Side-chain changes in an antibody against a glycosyltransferase

Our target is a glycosyltransferase from Thermodesulfobacteriota, or possibly one domain of it: MPSFQKLVILFTRYPQAGKCKTRLIPALGKDRAMMVYKELVSHILKRLDTFIASTSNTDLTIFFTGGSEQSMQEWLGHDYICEQQQGKDLGERMAMALIFGLNRKQDTLLIGSDCPGIDAAILKEGFQALQNNDLVIGPAHDGGYYLIGITGTLNPTLCSQLFTNIPWGSSIVYSETIALTEKLGLRTHILKKLHDIDTEEDLHYFYHRPHPQ

Our starting binder is an antibody Fv, with a heavy and a light variable domain: VH: EVQLQESGPSLVKPSQTLSLTCSVTGDSNTKARYSWIRKFPGNKLEYMGYILFHGVTGYHPSLKSRISITRDTSKNQYYLQLNSVTTEDTATYYCARDMLKYWGQGTSVTVSS VL: DIVLTQSPATLSVTPGDSVSLSCRASQSVFNRLHWYQQKSHESPRLLIKYATRLVSGIPSRFSGSGSGTDFTLSINSVETEDFGMYFCQQFFTSQSTFGGGTKLEIK

Modelled complex:
């Protein structure tokens, strides 16, 4: 009998000047905005790798868009497992990635590349929540979410419906998703809210981090 | 082409610390994961642990209390330290990288009084 | 820990024979399995990555199959250079493990 195992998915875009962190381009130029994106991904990967090193039966897979497997290997090296994002929009791409985990019977956390505050404690809480819930969500201050996770036994049709008719890129993505989880009867756990890095005003949450007293 | 070379003592006394160095030449790619593997008499392989390019380490649970993997990127060297050795640590020790595609030649270590 | 069980422990064959080596995992590792060859006094050599992908420079008589818990390394028409030890390795978890090995020897 298969045992449930854990999957962490990191959603990335292969970095190209002009195509990542575009809201930073007016302030930083396209090359520096691309470097900010690369630094965010590197930071988040280190935190994911720290979590993976501290647990058992947890896999990490990078789902990318905007490049090829070869270009991802040139950027991140050969030691990460990479899969191409598939789907016509962000919702479909996230649904397909979560279904990848469902086909393997894995409890899965899907994580974006925008919130440097992600850490091992959040990931542990997320997986623990899936023992008693269908879904876990980590809200971002921009009105979206930085993490969405599902239990490995969730119905794939329900998984797909979570991403239907969501106004991607708006400040109401999180609230619309929560309303949809209630309509679908899904038991949902909410993680702490994190700051995303999207505009010039957000940069201090990554580059200027006050020390707690 | 990447080349890896293990160096260190061939004989260590019980209760001492085994210290090995992996020297890397022929490639400046700093994104690689480096691993230590040992082969016991009887041809059993054990994955001892690894160090990632950003410094995160992972260790075999049976070794966690006495193993340390470190590096000096300015020298392109990676180090294995195994404390409190016993005769059961007698093995050939290898360093490897890139999902164990590149291996060093191995260095034989005997733990004996 | 994920235990990999290789069988048989020893396989005696004549050059020209076709053989299959088994690796069975105690739980699913999906396609996160590699196969290695190690000849006497040499370092291990990666043959097959991700259960089925032949590594560049490895002869096409080698192939890998399987997924999940049951994996097979096949050698079509064994050559004299193929004798030695064969290991499977799972890298599904951060605490990677190896199988106990199969010795391929001349009959």
């Amino acid at each position: 009998m298969p045992s449930f195992q854990k999957l962490v998915i990191l959603f990335t875009r292969y970095p190209q000047a002009g195509k990542c962190k575009t809201r930073l381009i007016p302030a930083l130029g396209k090359d520096r905005a691309m470097m900010v994106y690369k630094e965010l991904v590197s930071h988040i990967l280190k935190r994911l790798d720290t979590f993976i090193a501290s647990t058992s039966n947890t896999d990490l897979t990078i789902f990318f868009t905007g490049g090829s497997e070869q270009s991802m290997q040139e950027w991140l090296g050969h030691d990460y497992i990479c899969e191409q994002q598939q789907g016509k929009d962000l919702g479909e791409r996230m649904a397909m990635a979560l279904i990848f985990g469902l086909n393997r019977k894995q409890d899965t956390l899907l994580i974006g590349s925008d919130c440097p505050g992600i850490d091992a404690a959040i990931l542990k809480e997320g997986f623990q929540a899936l023992q008693n819930n269908d879904l876990v969500i980590g809200p971002a201050h921009d009105g979206g979410y930085y993490l969405i996770g599902i239990t490995g036994t969730l119905n794939p049709t329900l998984c797909s419906q979570l991403f239907t008719n969501i106004p991607w890129g708006s400040s109401i993505v999180y609230s619309e998703t929560i309303a949809l989880t209630e309509k679908l009867g899904l038991r949902t756990h909410i993680l702490k809210k994190l700051h995303d890095i999207d505009t010039e005003e957000d940069l201090h949450y990554f580059y200027h981090r006050p020390h707690p007293q | 082409e990447v080349q890896l070379q293990e160096s260190g003592p061939s004989l260590v006394k019980p209760s001492q610390t085994l210290s090995l160095t992996c020297s890397v030449t022929g490639d400046s790619n700093t994104k690689a994961r480096y691993s230590w593997i040992r082969k016991f008499p009887g041809n059993k392989l054990e994955y001892m642990g690894y160090i990632l390019f950003h410094g995160v380490t992972g260790y075999h649970p049976s070794l966690k209390s006495r193993i340390s993997i470190t590096r000096d990127t300015s020298k392109n060297q990676y180090y294995l330290q195994l404390n409190s050795v016993t005769t059961e640590d007698t093995a050939t020790y290898y360093c490897a990288r890139d999902m164990l595609k590149y291996w060093g030649q191995g260095t034989s270590v005997t733990v004996s009084s | 820990d994920i235990v990999l069980t290789q069988s048989p422990a020893t396989l005696s064959v004549t050059p020209g024979d076709s053989v299959s080596l088994s690796c069975r995992a105690s739980q699913s590792v999906f396609n996160r399995l590699h196969w290695y060859q190690q000849k006497s006094h040499e370092s291990p050599r990666l043959l097959i990555k991700y259960a089925t992908r032949l590594v560049s420079g490895i002869p096409s008589r080698f192939s890998g199959s399987g997924s999940g818990t049951d994996f097979t390394l096949s050698i079509n028409s064994v050559e004299t250079e193929d004798f030695g030890m064969y290991f499977c390795q799972q890298f599904f978890t951060s605490q990677s493990t190896f199988g106990g090995g199969t010795k391929l020897e001349i009959k």

The site on the target takes in a helical stretch from K46 to A53, strand residues D59, T61 and E83, and loops at T55 to N57 and G77 to I81, along with Q5, E69, W75, L76, F100 and R104. Numbering runs sequentially along each chain, and binder residues are called heavy or light. All the structures and binding outcomes here are computed, and none is measured. Each design is one change to the reference, meaning the best design so far.

We begin with light S94F, in CDR-L3, where the serine only grazes target I52, A53 and T55. The predicted verdict on binding: much worsened. No reliable pose emerges, perhaps because a phenyl ring cannot fit so close to the end of the helix.

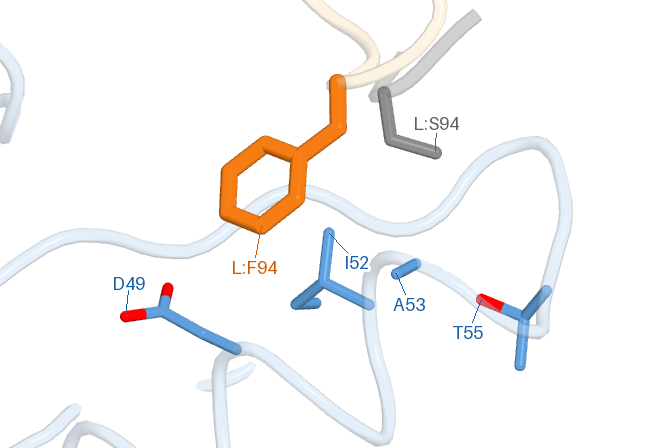
Light S94F is laid onto the earlier pose near target D49, I52, A53 and T55, with the old side chain gray, the new one orange and target residues blue. Throughout, dashed lines are the polar contacts of just the one model drawn; the text goes by what most predictions agree on, which may be fewer bonds.

Heavy G58A, in CDR-H2, replaces a glycine that just brushes target A53. On this prediction, it would make binding stronger. The alanine now rests against A53, its methyl probably filling a small nonpolar gap. This design becomes the reference.

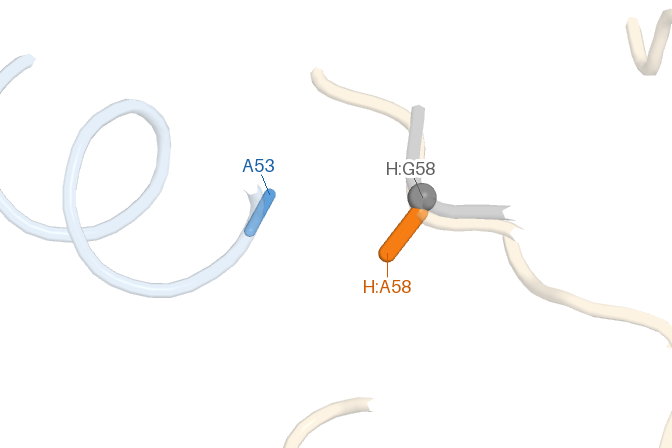
Heavy G58A is shown with target A53.

Now consider light R32L, in CDR-L1. The arginine forms a salt bridge with target D59, hydrogen-bonds to T61 and lies against I81, though it is also near the like-charged R104. Set against the reference, the variant is predicted to be a far weaker binder. It finds no convincing pose. Leucine could suit I81, but it can replace neither polar bond.

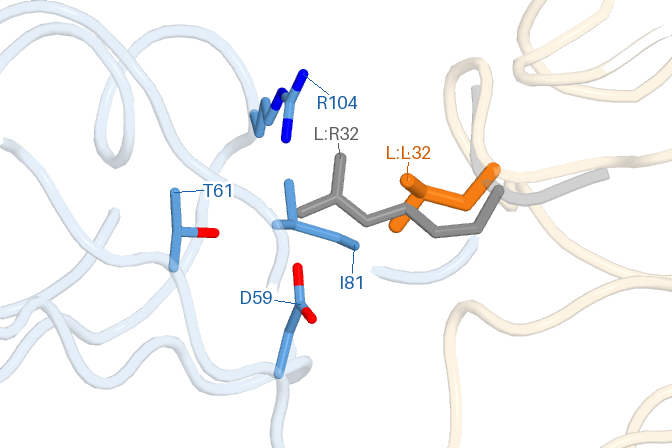
Light R32L is laid onto the earlier pose among target D59, T61, I81 and R104.

Light R32K puts lysine in place of the same arginine, with its links to target D59, T61 and I81. Carrying it, the binder is computed to be severely impaired. Again the pose is uncertain. Charge alone seems insufficient, since lysine lacks the broad guanidinium group that can bond to several partners at once.

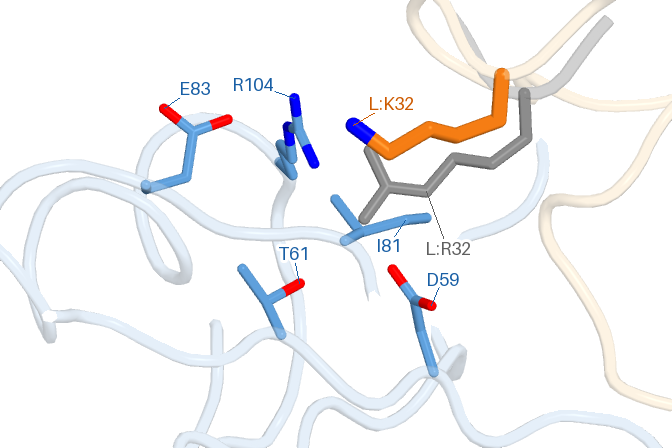
Light R32K is laid onto the earlier pose among target D59, T61, I81, E83 and R104.

Light F92S, in CDR-L3, removes a ring that leans on target Q5 and D59. It leaves the modelled hold on the target tighter. The serine hydrogen-bonds to Q5, light T93 gains a bond to the target S56 backbone, and light F30 trades target Q106 for F100. Light R32 is no longer close to target R104, while heavy V56 loses target T50. A small polar side chain probably lets the light loops settle better. We carry this change forward.

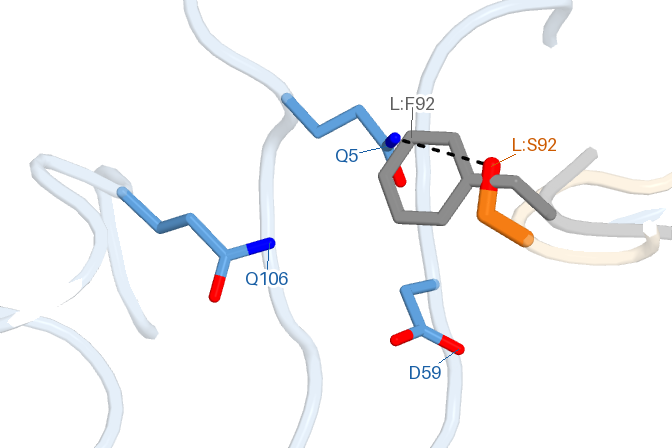
Light F92S appears with target Q5, D59 and Q106.

Along the same loop, light Q95N shortens a glutamine that touches target S56. The computed verdict: binding worsened. Asparagine still touches S56, but light F30, Y50 and R53 lose target F100, I81 and E69, respectively. The local contact does not explain these distant losses.

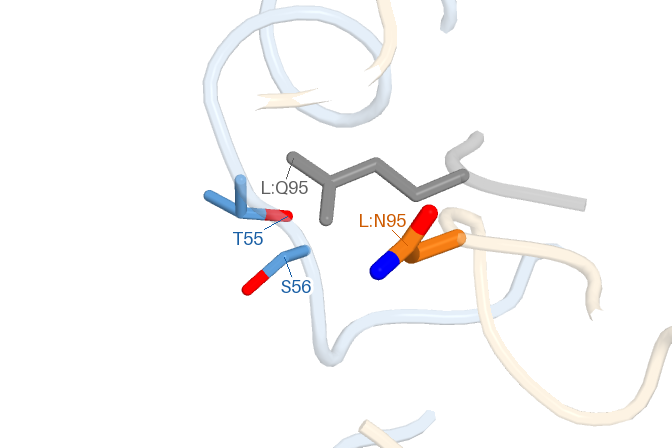
Light Q95N is drawn beside target T55 and S56.

Heavy K31L, in CDR-H1, replaces a lysine lying against target L76. On this prediction, binding would be much weaker. No dependable pose is found. In the starting design the lysine also hydrogen-bonds to the target W75 backbone, so this spot may need a polar tip as well as a hydrocarbon stem.

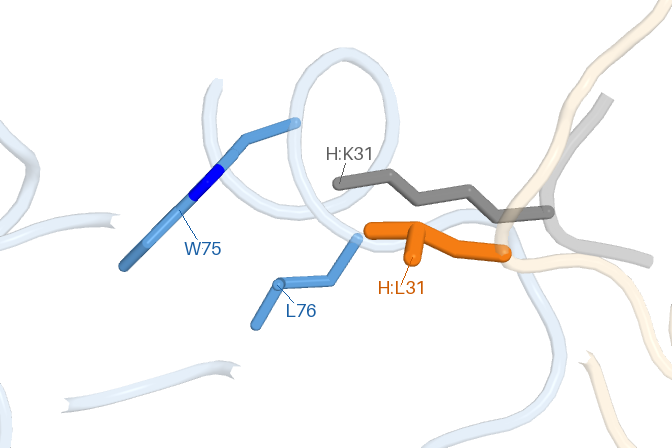
Heavy K31L is shown with target W75 and L76.

We return to light R32K on the current reference, where the arginine engages target D59, T61 and I81. The variant is predicted to be a much weaker binder. Lysine keeps I81 and forms a salt bridge with target E83, but gives up D59 and T61. Light T93 also loses target S56, and heavy H54 its packing against target D49. The new ion pair apparently cannot replace the arginine's network.

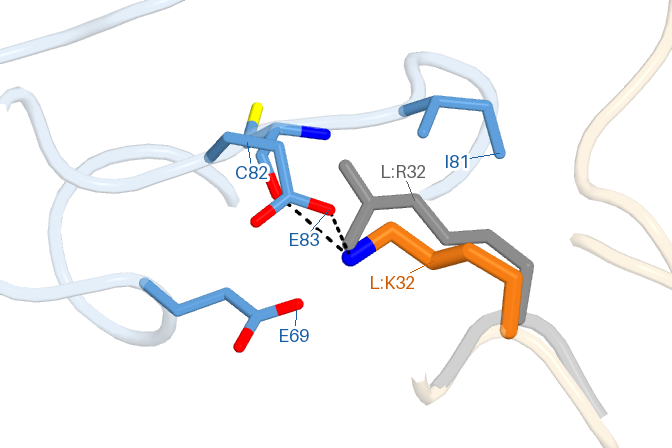
Light R32K is shown near target E69, I81, C82 and E83, with the old binder laid onto the new pose.

Light R53S, in CDR-L2, changes an arginine that forms a salt bridge with target E69. Carrying it, the binder is expected to be greatly impaired. The model cannot place it with confidence. Serine has neither the reach nor the charge for that bridge, which may help anchor the light chain.

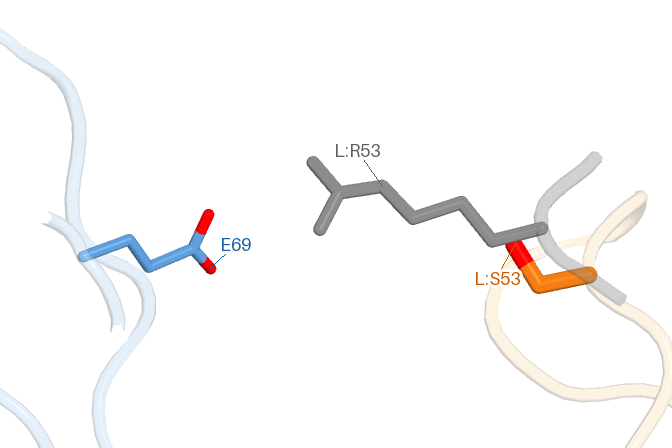
Light R53S is drawn with target E69.

Light T93L replaces a CDR-L3 threonine that touches target S56 and N57 and hydrogen-bonds to the S56 backbone. It leaves the predicted hold looser. The pose shifts, and the leucine meets target L60 instead. Heavy R33 gains a salt bridge with target D79, among other new contacts, but light R32 and F91 lose target I81, and light F30 loses target F100. The threonine's bond probably helps keep the loop in register.

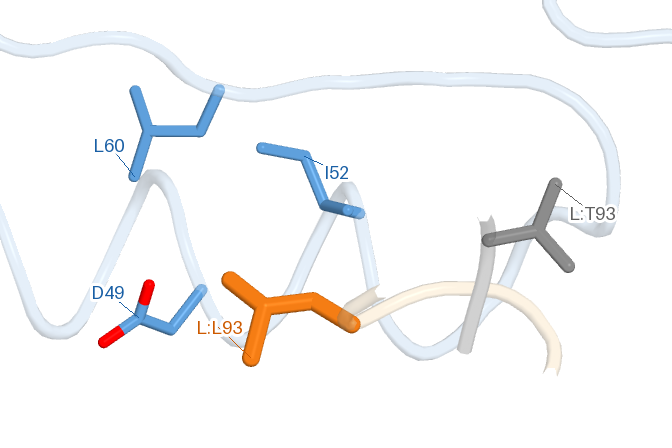
Light T93L is shown near target D49, I52 and L60, with the old binder laid onto the new pose.

Heavy K31W puts tryptophan in place of the lysine resting on target L76. The modelled verdict on binding: much worsened. There is no trustworthy pose. With leucine also faring badly, the likely lesson is that hydrophobic bulk cannot stand in for a flexible, charged side chain here.

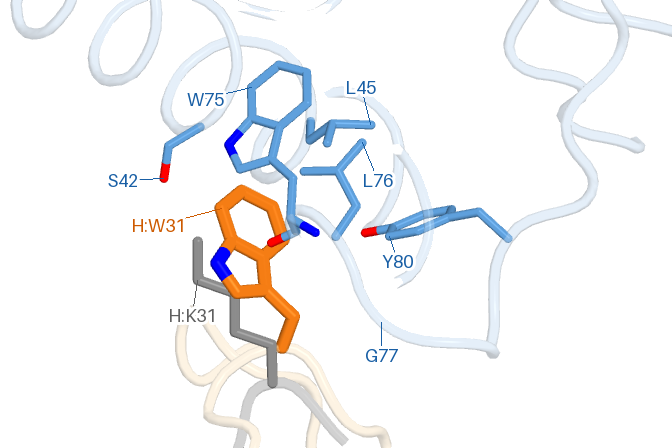
Heavy K31W appears among target S42, L45, W75, L76, G77 and Y80.

Light R53Q offers glutamine in place of the arginine paired with target E69. On this prediction, binding would be far weaker. The glutamine makes no lasting contact. Heavy K31 loses target L76 and light S94 loses target I52, although heavy R33 gains a bond to the target D79 backbone. Both neutral replacements suggest that the charge pair matters.

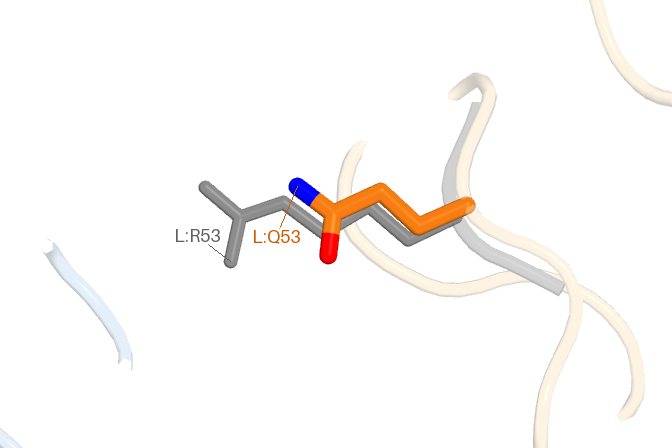
Light R53Q is shown with the old binder laid onto the new pose and no target residue close enough to draw.

Light V55E, also in CDR-L2, changes a valine with no stable contact to the target. Against the reference, the variant is predicted to be a stronger binder. The glutamate makes no stable contact either, so the contacts do not explain the gain. This is our new reference.

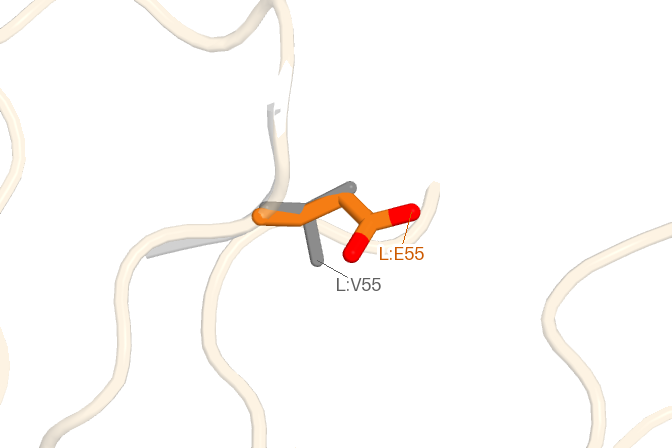
Light V55E is shown with no target residue close enough to draw.

We revisit light R32K on this background, where the arginine bridges both target D59 and E83, bonds to T61 and touches I81. With lysine, the binder is computed to be badly impaired. The pose moves, with the lysine keeping I81 and E83 and bonding to the target C82 backbone, but losing D59 and T61. Light S94 loses its grip on target I52 and T55. It seems that arginine can span both acids where lysine serves only one.

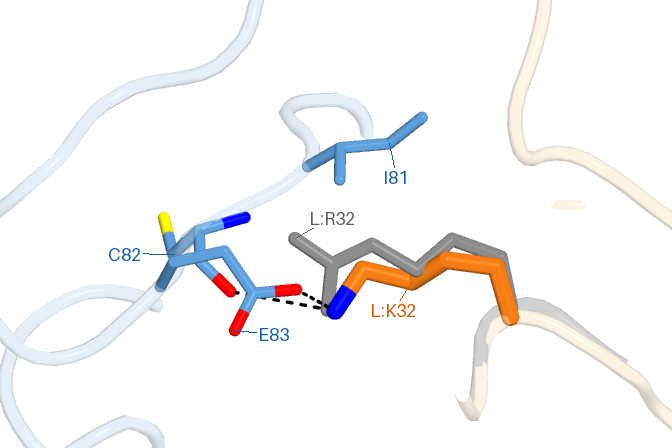
Light R32K is shown near target I81, C82 and E83, with the old binder laid onto the new pose.

Heavy R33K, in CDR-H1, replaces an arginine that lies against target D79 and hydrogen-bonds to it through its own backbone. It leaves the predicted hold tighter. Lysine keeps both contacts, which is plausible since neither requires a guanidinium group, but they do not tell us why it does better. The change joins the reference.

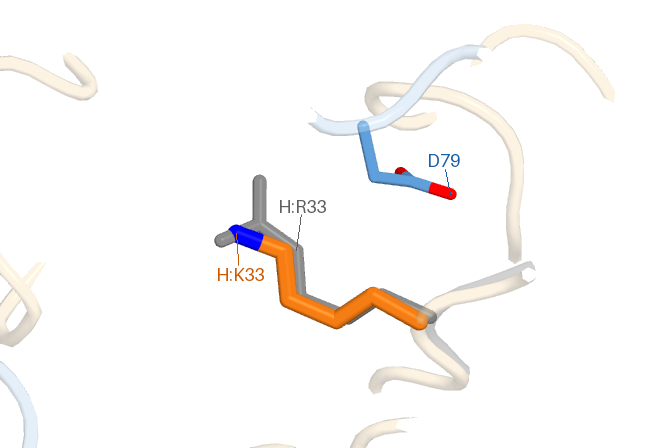
Heavy R33K is drawn with target D79.

Light S92N changes the serine that hydrogen-bonds to target Q5. The predicted verdict on binding: much worsened. Asparagine loses that bond and only skims target D59, while light F30 loses target F100 and light S94 loses target I52. Since serine also outdoes phenylalanine, the position appears to need small size as well as polarity.

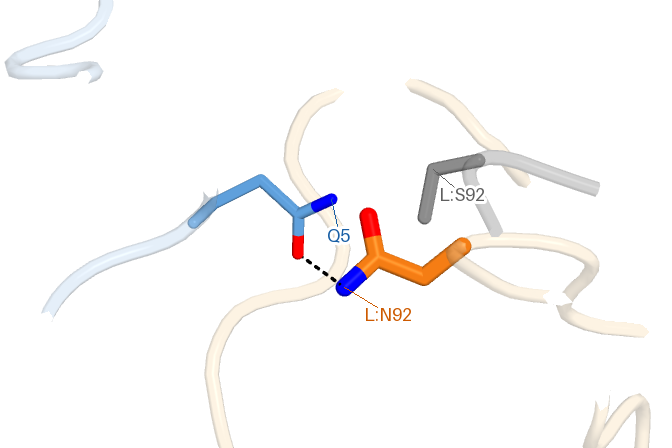
Light S92N appears with target Q5.

Heavy M99K, in CDR-H3, replaces a methionine that sits against target D79 and bonds to it through its own backbone. On this prediction, binding would be weaker. Lysine keeps those contacts and adds bonds to the target H78 and Y80 backbones, and light S28 gains one to target Q5. However, heavy D98 loses its backbone bond to target D79. That loss, or the cost of stripping water from a charge, may outweigh the additions.

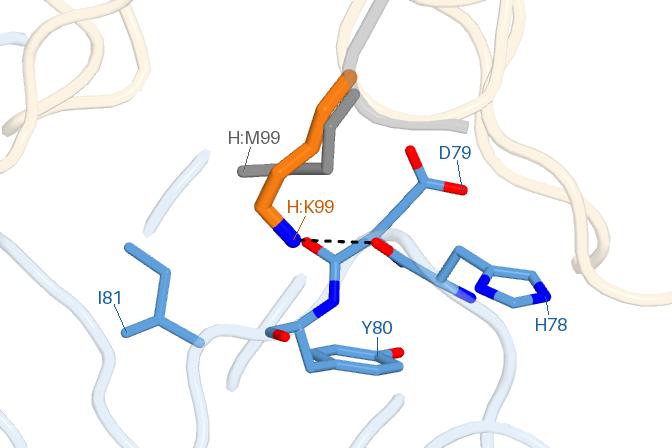
Heavy M99K is shown among target H78, D79, Y80 and I81.

The best design overall carries heavy R33K/G58A and light V55E/F92S. It is predicted to bind far better than the start, with a confidently modelled interface: VH: EVQLQESGPSLVKPSQTLSLTCSVTGDSNTKAKYSWIRKFPGNKLEYMGYILFHGVTAYHPSLKSRISITRDTSKNQYYLQLNSVTTEDTATYYCARDMLKYWGQGTSVTVSS VL: DIVLTQSPATLSVTPGDSVSLSCRASQSVFNRLHWYQQKSHESPRLLIKYATRLESGIPSRFSGSGSGTDFTLSINSVETEDFGMYFCQQFSTSQSTFGGGTKLEIK

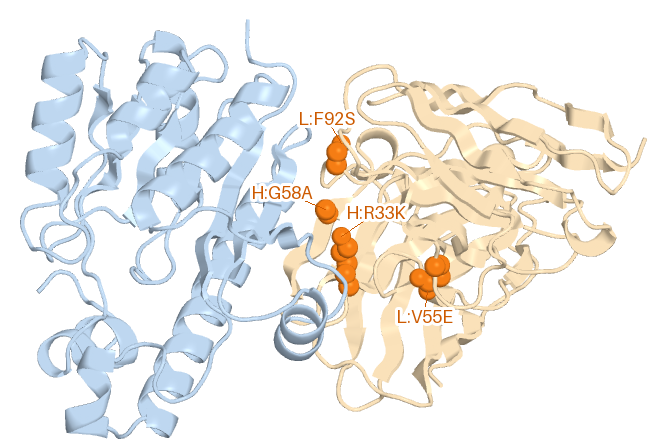
The whole final complex shows the target in pale blue, the binder in pale orange and the side chains that differ from the start as orange spheres.

So what does this target want? The predictions favor arginine at light 32, spanning target D59, T61, I81 and E83, and arginine at light 53, facing target E69. They favor lysine at heavy 31 beside target W75 and L76, lysine at heavy 33 and methionine at heavy 99 against target D79, and alanine at heavy 58 against target A53. Along target Q5 and I52 to N57, they favor a polar CDR-L3, with serine at light 92 and 94, threonine at 93 and glutamine at 95. Glutamate at light 55 is favored for reasons the contacts leave open.

The predictions argue against bulk at light 92 to 94, hydrophobic replacements at heavy 31, neutral residues at light 53, and even a swap as conservative as lysine at light 32.